Q: What is the target, and where does the binder sit?

A: It is a NUDIX hydrolase from unclassified Halobacteriales. The site combines an exposed strand near the N-terminus with a largely hydrophobic surface formed by strands, loops and a C-terminal helix. All structures and outcomes here are computed, and none is measured.

Q: The target sequence is: MNDAPRATQTLRLSTQRLADLEPWAVDGTGQSVLARVRDANRRLALVRNEWSDGWFLPGGGVEPGETLREAAVRETSEETGLAAEIRTPLVVLDQQYCDERGEEWFTGECIVFDACADGEIAAPETLGVHDDEIRDARWFDSLPAEFHERELLAPYLTDG

The starting minibinder, 63 residues long, is: MSLEDKIFKELLKQFKKGGEVVEYSFTDPNGDETTLRVEFPPGSSEKEFREIIRILLYLIFRL

The two are predicted to dock like this:
């Protein structure tokens, strides 16, 4: 039974941009996951990479042969060192990649899971093993000032 | 007011009029034409709506 809201994002892109995305969407899985990871004290695990200004939810692309839940566990472990228990989906976003004429070339999917974990977040030098280089990962009692769209997201991410 | 706030307010307006499906088209920060359409389970609360739309806007504008 799927109780999560479903959203569709339809994008209209140039042929060149569609061609650039095709390896990920068609040759790869075209799927990504994020996890809202909280501990028993309702702290939220967030990450920051080398090229962004703000803090983000842990997550990334789903690898071939991997389930969505397996990807969420793996990405959380890689980016924070935490062993997350993946729970129910919070939202499913279907992405339709169309050309400028409106013809769909391929689709993508992003799922945000609720999740929980305990323990300490790993030292930064052990994070970011893959293509995304993680600069920092931390538990937050309240959203940091540098969290992108903090005012928009705070009630959702911290109040549960 | 930010584009995100504008989208949020418009989708909320649609939801309050009884829409179980809400929709808005905009140009995203990458310059791409985007349509966001969201279908909520029957009986979804305004609290649930606000939470989900905020997550979706985060996803769309983070990328």
């Amino acid at each position: 039974m799927n109780d999560a809201p479903r959203a569709t994002q339809t994008l209209r892109l140039s042929t060149q941009r569609l061609a650039d995305l095709e390896p990920w969407a068609v040759d790869g899985t075209g799927q990504s996951v994020l996890a809202r990871v909280r501990d028993a004290n309702r702290r939220l695990a967030l990450v920051r990479n080398e090229w962004s200004d703000g803090w983000f939810l842990p997550g990334g692309g789903v690898e071939p042969g991997e389930t969505l839940r397996e990807a969420a566990v793996r990405e959380t472990s890689e980016e924070t060192g935490l062993a997350a228990e993946i729970r129910t989906p919070l939202v499913v976003l279907d992405q339709q990649y169309c050309d400028e004429r409106g013809e769909e070339w391929f689709t993508g999917e992003c799922i945000v899971f609720d999740a929980c974990a305990d323990g300490e977040i790993a030292a930064p030098e052990t994070l970011g093993v893959h293509d995304d280089e993680i600069r920092d990962a931390r538990w937050f009692d309240s959203l940091p000032a540098e969290f992108h769209e903090r005012e928009l997201l705070a009630p959702y991410l911290t109040d549960g | 007011m930010s584009l995100e706030d504008k989208i949020f307010k418009e989708l909320l307006k649609q939801f309050k009029k009884g829409g179980e499906v809400v929709e808005y088209s905009f140009t995203d920060p990458n310059g791409d034409e985007t349509t966001l359409r969201v279908e909520f389970p029957p009986g979804s609360s305004e609290k649930e709506f606000r939470e989900i739309i905020r997550i979706l806007l985060y996803l769309i504008f983070r990328l």

How do they meet?

A: The binder's second strand pairs with the backbone of target Arg6, Thr8, Thr10 and Arg12, while its second helix lies across the hydrophobic surface. Each variant is compared with the parent, the best design so far.

Q: What does I55L/L63Q do?

A: Predicted binding is improved, and this becomes the parent. In the binder's second helix, Leu55 keeps isoleucine's contacts with target Val112 and Tyr156 and adds Leu90 and Val91. The binder's terminal Gln63 grazes target Gln95, where leucine has no steady partner. Leucine may fit better at 55, though neither substitution is isolated.

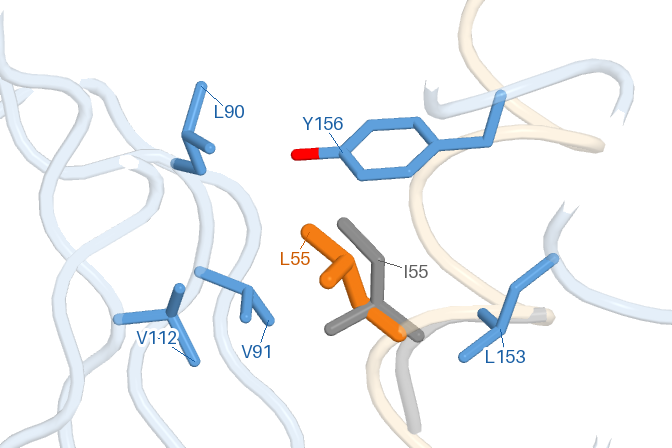
I55L beside target Leu90, Val91, Val112 and Tyr156, with the old side chain gray, the new one orange and target residues blue. In every panel, a dashed line is a polar contact in that particular model; the discussion ignores those that don't recur across predictions.

Q: And T34P/R54V?

A: Predicted affinity decreases. The pose shifts: binder position 34 leaves target Gln9 to brush Thr10, and position 54 trades light contacts with target Leu152 and Pro155 for Leu143 and Phe147. A backbone hydrogen bond to target Arg12 and binder Asp32's salt bridge to target Arg17 disappear. Proline, lacking an amide hydrogen, plausibly disturbs the strand.

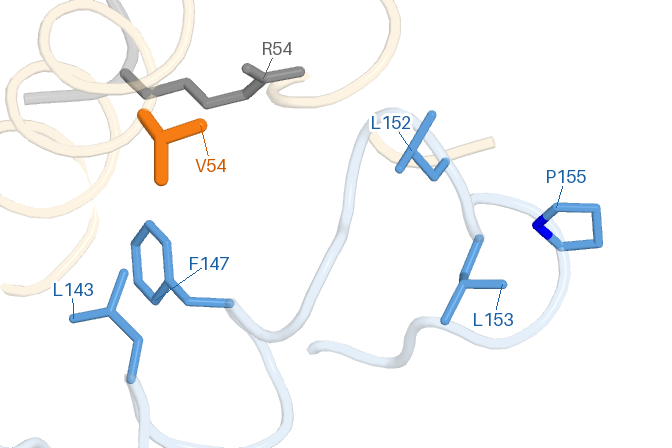
R54V with target Leu143, Phe147, Leu152 and Pro155.

Q: How does R37I/L59I fare?

A: The modelled interaction gets weaker. Binder position 37 keeps its backbone bond to target Thr8. On the binder helix, Leu59 contacts target Leu34, Leu93, Cys110 and Val112, whereas isoleucine reaches only Cys110 and Val112. Branching near the backbone may suit this pocket poorly.

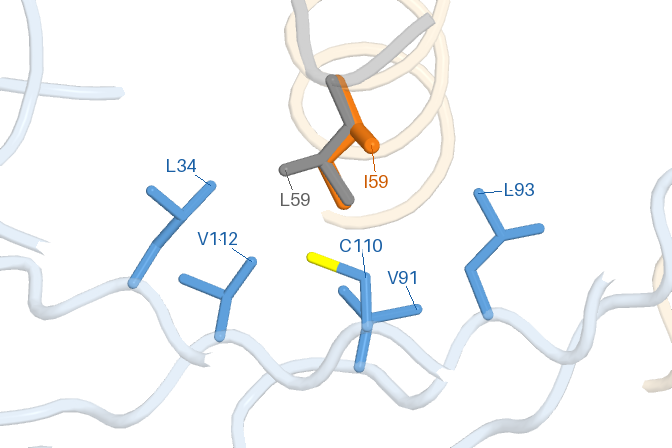
L59I among target Leu34, Leu93, Cys110 and Val112.

Q: What about Y58W/I60T?

A: Predicted binding is greatly reduced. Binder Trp58 adds contact with target Leu46 but lacks tyrosine's hydrogen bond to the backbone of target Leu57. Binder Thr60 only skims target Gln9, against which isoleucine rests. Binder Leu59 also loses target Leu93 and Cys110, suggesting a less well seated helix.

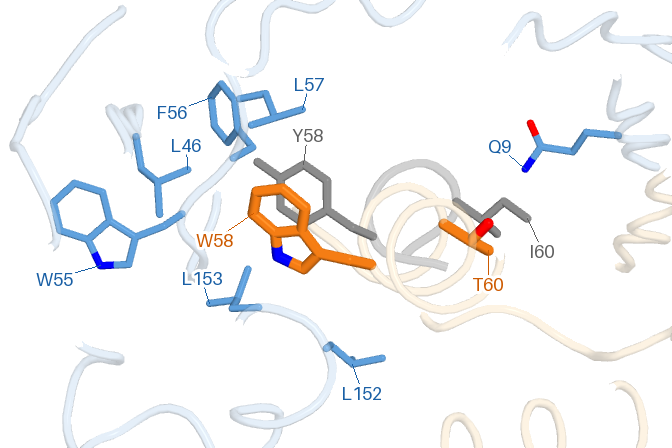
Y58W/I60T with target Gln9, Leu46, Phe56 and Leu57.

Q: What comes of E39N/R54M?

A: Predicted binding is essentially unchanged, so the parent stays. Binder Asn39 preserves the backbone bond to target Arg6. Binder Met54 rests on target Leu153, replacing arginine's glancing contacts. Elsewhere, a hydrogen bond to target His148 appears while binder Leu55 loses target Val112, perhaps an even trade.

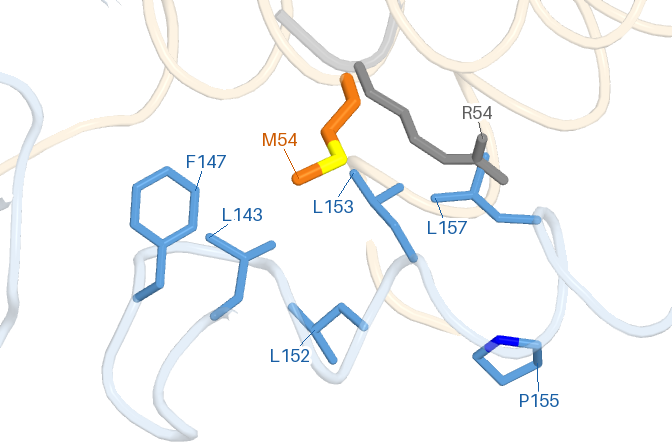
R54M near target Leu152, Leu153 and Pro155.

Q: And D5W/E33L/R37I/R54Y?

A: Predicted affinity decreases sharply. Binder Trp5 meets target Leu152, replacing an aspartate near the like-charged target Glu151. Binder Tyr54 lies against target Leu152, Leu153 and Pro155, and both strand positions keep their backbone bonds. These contacts do not explain the loss.

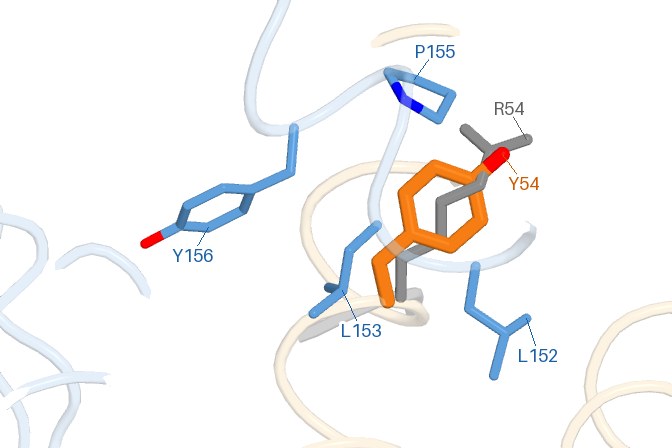
R54Y beside target Leu152, Leu153 and Pro155.

Q: What does E4S/E51A do?

A: The modelled interaction is about as strong as before, and the parent is retained. Ser4, in the binder's first helix, hydrogen-bonds to target Glu149, where glutamate has no steady contact. Binder Ala51 touches target Tyr156, giving up both a salt bridge to target Arg36 and an unfavorable approach to target Asp159. These effects may cancel.

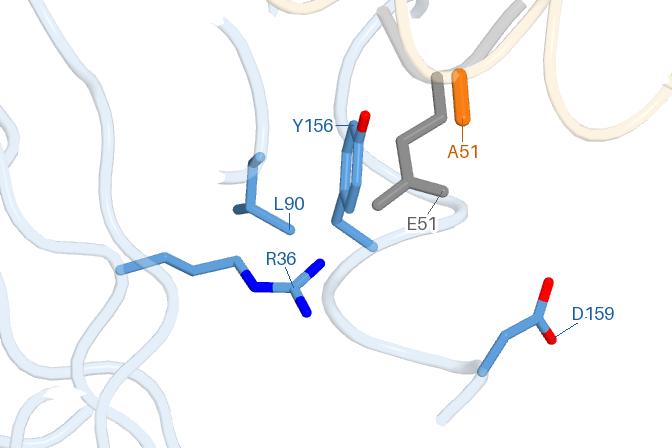
E51A with target Arg36, Tyr156 and Asp159.

Q: How about T34L/E51K?

A: This pair is expected to reduce affinity. Binder position 34 adds target Leu11 to its Gln9 contact, and binder Lys51 meets target Asp159 but forfeits the Arg36 salt bridge. Binder Leu55 and Ile60 lose target Leu90 and Gln9, respectively, which may outweigh the gains.

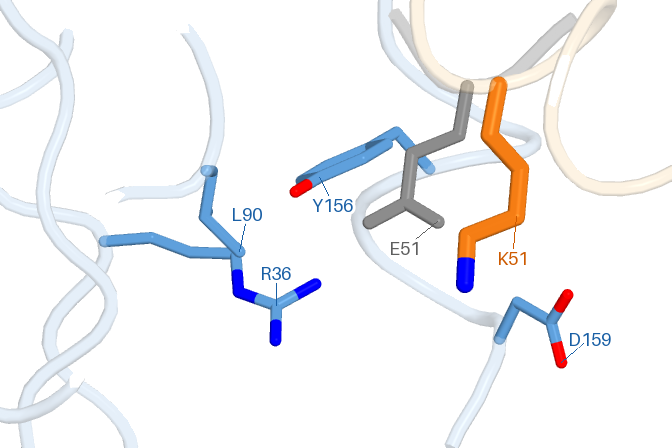
E51K near target Arg36, Leu90 and Asp159.

Q: What happens with F26Y/E48D/E51R/L56I?

A: Predicted affinity increases, making this the parent. Binder Arg51 lies against target Tyr156, losing the Arg36 salt bridge but removing a negative charge near target Asp159, which may help. Binder Tyr26 newly brushes target Gln9, while position 48 still has no steady partner. Binder Ile56 keeps target Ala7 and Val91 but loses Leu93, and binder Arg62 gains target Leu34. No single substitution can take the credit.

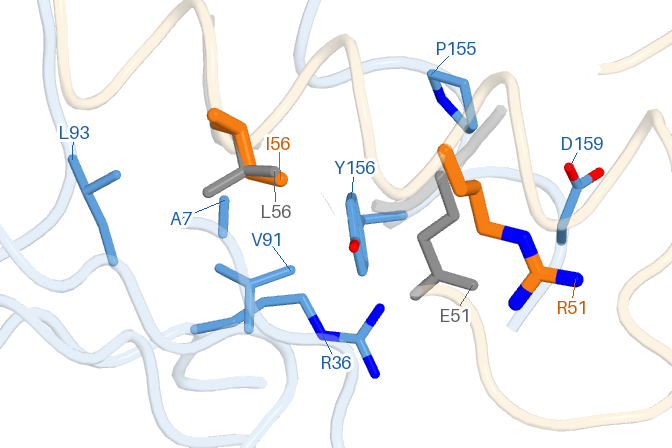
E51R/L56I with target Ala7, Arg36, Val91, Tyr156 and Asp159.

Q: And I52L/Y58L?

A: Predicted binding is reduced. Binder Leu52 keeps target Pro5 and adds Val91. Binder Leu58 touches target Leu153 and Tyr156 but gives up Leu34, Phe56 and Leu57, including the backbone hydrogen bond. Leucine probably lacks the reach and polar tip that suit this spot.

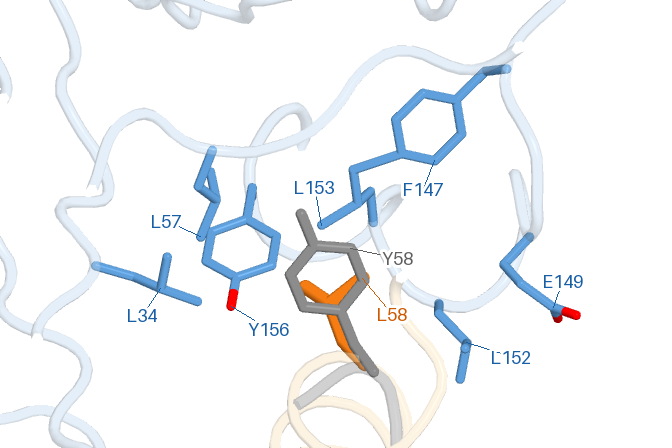
Y58L among target Leu34, Leu57, Leu153 and Tyr156.

Q: Where does D32K/E33S/R51Y/L59I land?

A: The modelled interaction weakens. Binder Lys32 merely grazes target Arg12, losing aspartate's Leu13 contact and Arg17 salt bridge; a positive charge probably suits these arginines poorly. Binder Ser33 and Tyr51 keep their predecessors' contacts, while Ile59 again misses target Leu34.

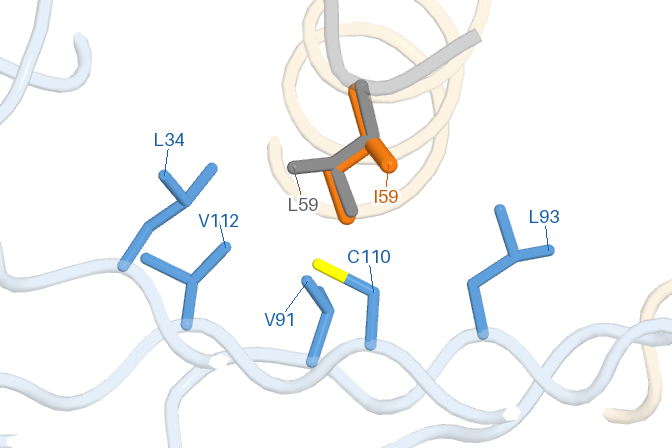
L59I beside target Leu34, Leu93, Cys110 and Val112.

Q: What is the effect of E4S/R50E?

A: It is expected to enhance affinity, and both substitutions carry forward. Neither old side chain has a steady target contact. Now binder Ser4 brushes target Glu149 and binder Glu50 leans on target Tyr156. Binder Leu36, Ile56 and Tyr58 also gain target Gln9, Leu93 and His148, respectively. The earlier neutral variant with E4S hints that Glu50 matters, but its parent and companion substitution differ.

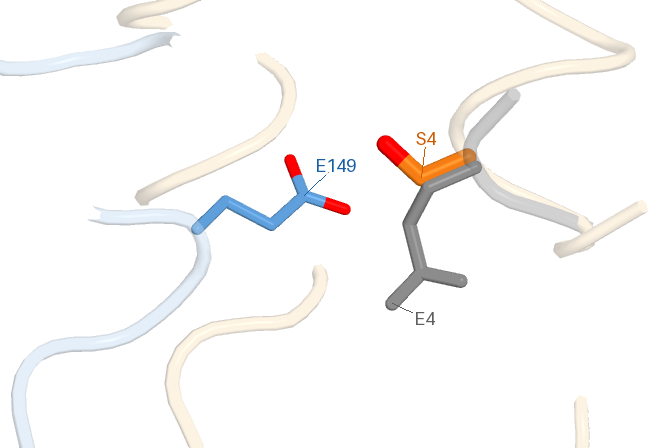
E4S next to target Glu149.

Q: How does L36V/L59M fare?

A: The modelled interaction gets much weaker. On the binder strand, Val36 loses leucine's contact with target Gln9 and only skims Thr8. Binder Met59 exchanges target Leu34 for Val91, and binder Tyr58 loses target His148. Both substitutions remain hydrophobic, so shape appears to matter.

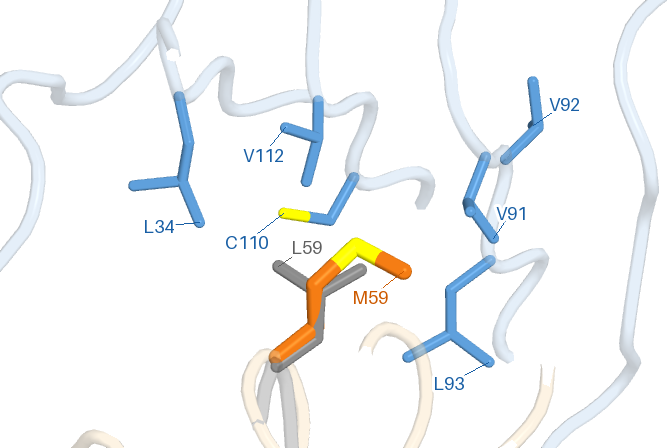
L59M with target Leu34, Val91, Leu93 and Val112.

Q: And Y58W/R62I?

A: Predicted affinity decreases. Binder Trp58 makes broad contact, adding target Glu149 and Leu152, but hydrogen-bonds to the backbone of target His148 instead of Leu57. In the binder's tail, position 62 moves from target Leu34 to Glu149. The binder strand loses side-chain contacts with target Ala7 and Gln9, perhaps a cost of accommodating the larger ring.

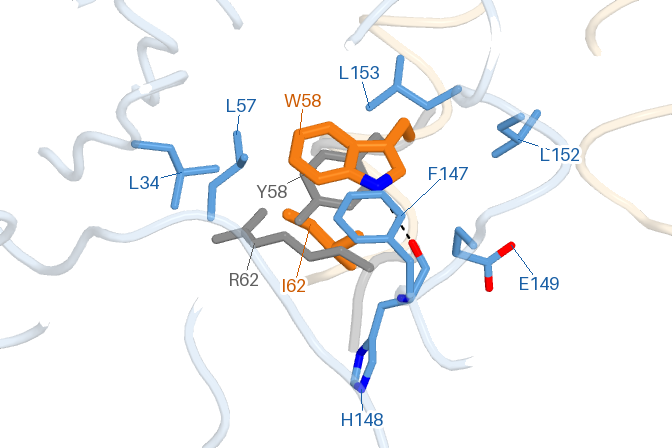
Y58W/R62I near target Leu34, Leu57, His148 and Glu149.

Q: What about N30D/R37S/R51M/F61Q?

A: Predicted binding is reduced. In a binder loop, Asp30 turns a faint contact with target Arg17 into a salt bridge, and on the helix Gln61 meets target His148 more fully. Binder Ser37 and Met51 preserve the contacts with target Thr8 and Tyr156. The cost may lie elsewhere: binder Leu55, Tyr58 and Ile60 lose target Tyr156, His148 and Leu93, respectively.

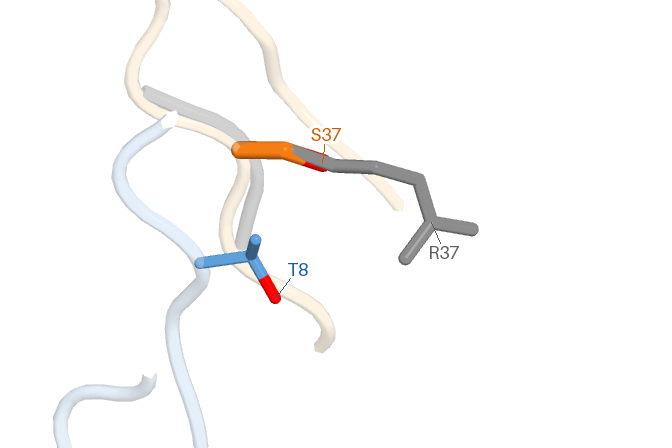
R37S beside target Thr8.

Q: What does T35Y/R37E/R54I/L59V do?

A: It is expected to reduce affinity. Both strand positions keep their backbone bonds, binder Tyr35 adds packing against target Thr10, and binder Ile54 adds target Leu153. However, binder Val59 loses target Leu34 and Val112, suggesting that it is too short for the pocket.

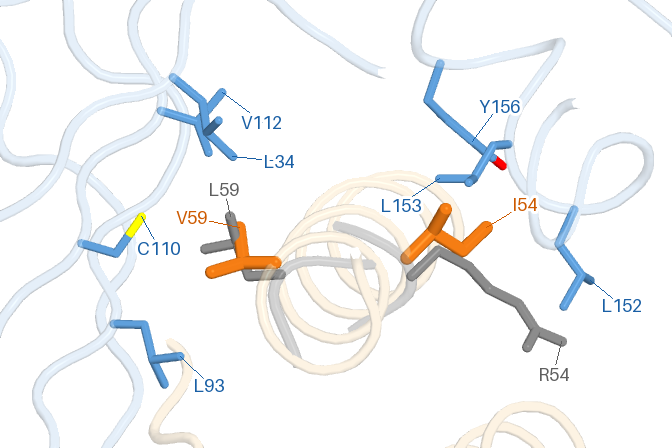
R54I/L59V with target Leu34, Leu93, Val112 and Leu153.

Q: And K47P/R51A/I52K/L59N?

A: Predicted affinity decreases steeply. Binder Pro47 loses a faint contact with target Tyr156, which binder Ala51 still touches. Binder Lys52 extends beyond target Pro5 to Leu90, Val91 and Tyr156, while binder Asn59 loses target Leu93 and Val112. Burying polar groups against hydrophobic residues is probably costly, and proline may disturb the helix.

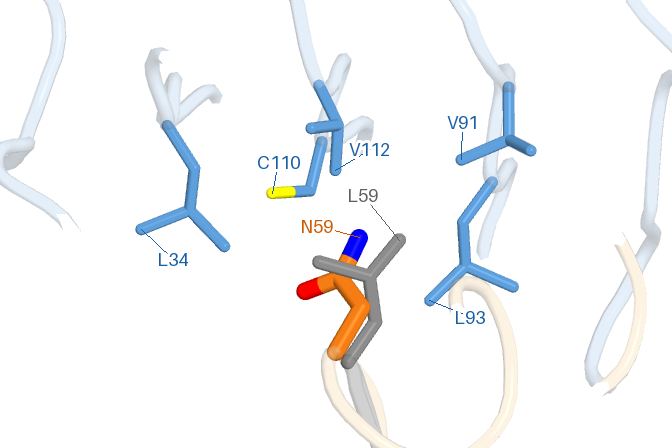
L59N among target Leu34, Leu93, Cys110 and Val112.

Q: How does R54M/Y58F compare?

A: Predicted binding is greatly reduced. Binder Met54 keeps target Leu152 and Tyr156 and adds Leu153. Binder Phe58 retains most of tyrosine's packing but loses target His148 and the hydrogen bond to target Leu57. Binder Ile56 and Ile60 also lose target Leu93. Since R54M appears in a neutral variant of an earlier parent, the missing hydroxyl is the likelier cause, though it is not isolated.

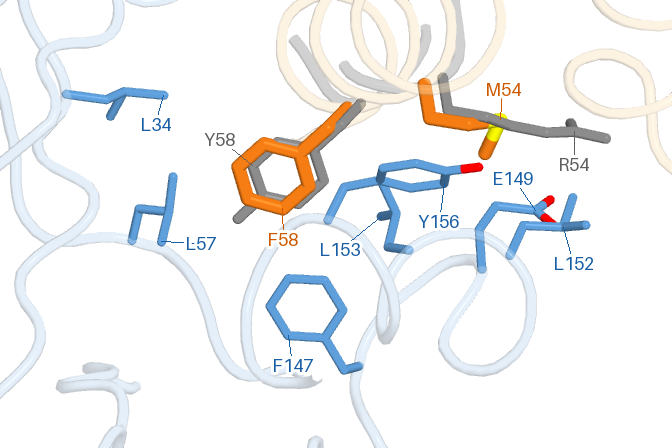
R54M/Y58F with target Leu34, Leu57, Phe147 and Leu153.

Q: Which design is best overall?

A: The one carrying E4S/F26Y/E48D/R50E/E51R/I55L/L56I/L63Q, whose predicted binding is greatly improved over the start. Its sequence is: MSLSDKIFKELLKQFKKGGEVVEYSYTDPNGDETTLRVEFPPGSSEKDFERIIRLILYLIFRQ

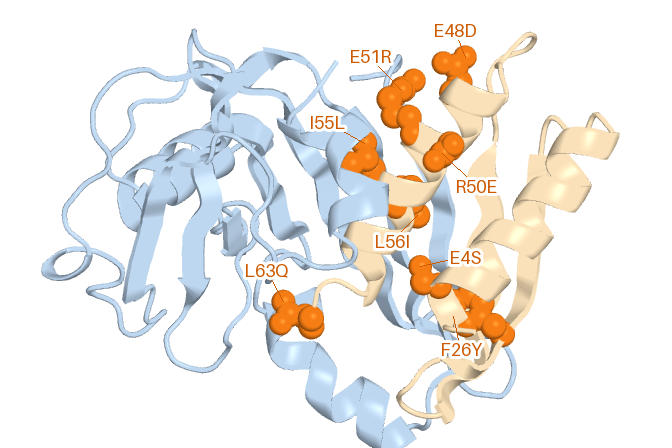
The final complex, with the target pale blue, the binder pale orange and side chains that differ from the start as orange spheres.

Q: What does this target want from a binder?

A: The predictions favor a paired strand beside a closely fitted helix, although grouped substitutions make each preference an inference. Binder positions 33, 35 and 37 bond to the target backbone, Leu36 rests on target Gln9, and acidic Asp32 pairs with target Arg17.

On the binder helix, they favor Tyr58, whose ring meets hydrophobic residues while its hydroxyl reaches the backbone of target Leu57, and Leu59, which spans target Leu34, Leu93, Cys110 and Val112. Every variant replacing either has lower predicted affinity. Aliphatic side chains at binder positions 52, 55, 56 and 60 extend this face, with leucine favored at 55, while the long, charged Glu50, Arg51 and Arg54 gather around target Tyr156.

The predictions argue against proline in the pairing strand, a positive charge at binder position 32, and polar side chains at 52 or 59. They also disfavor adding peripheral contacts at the expense of the central packing.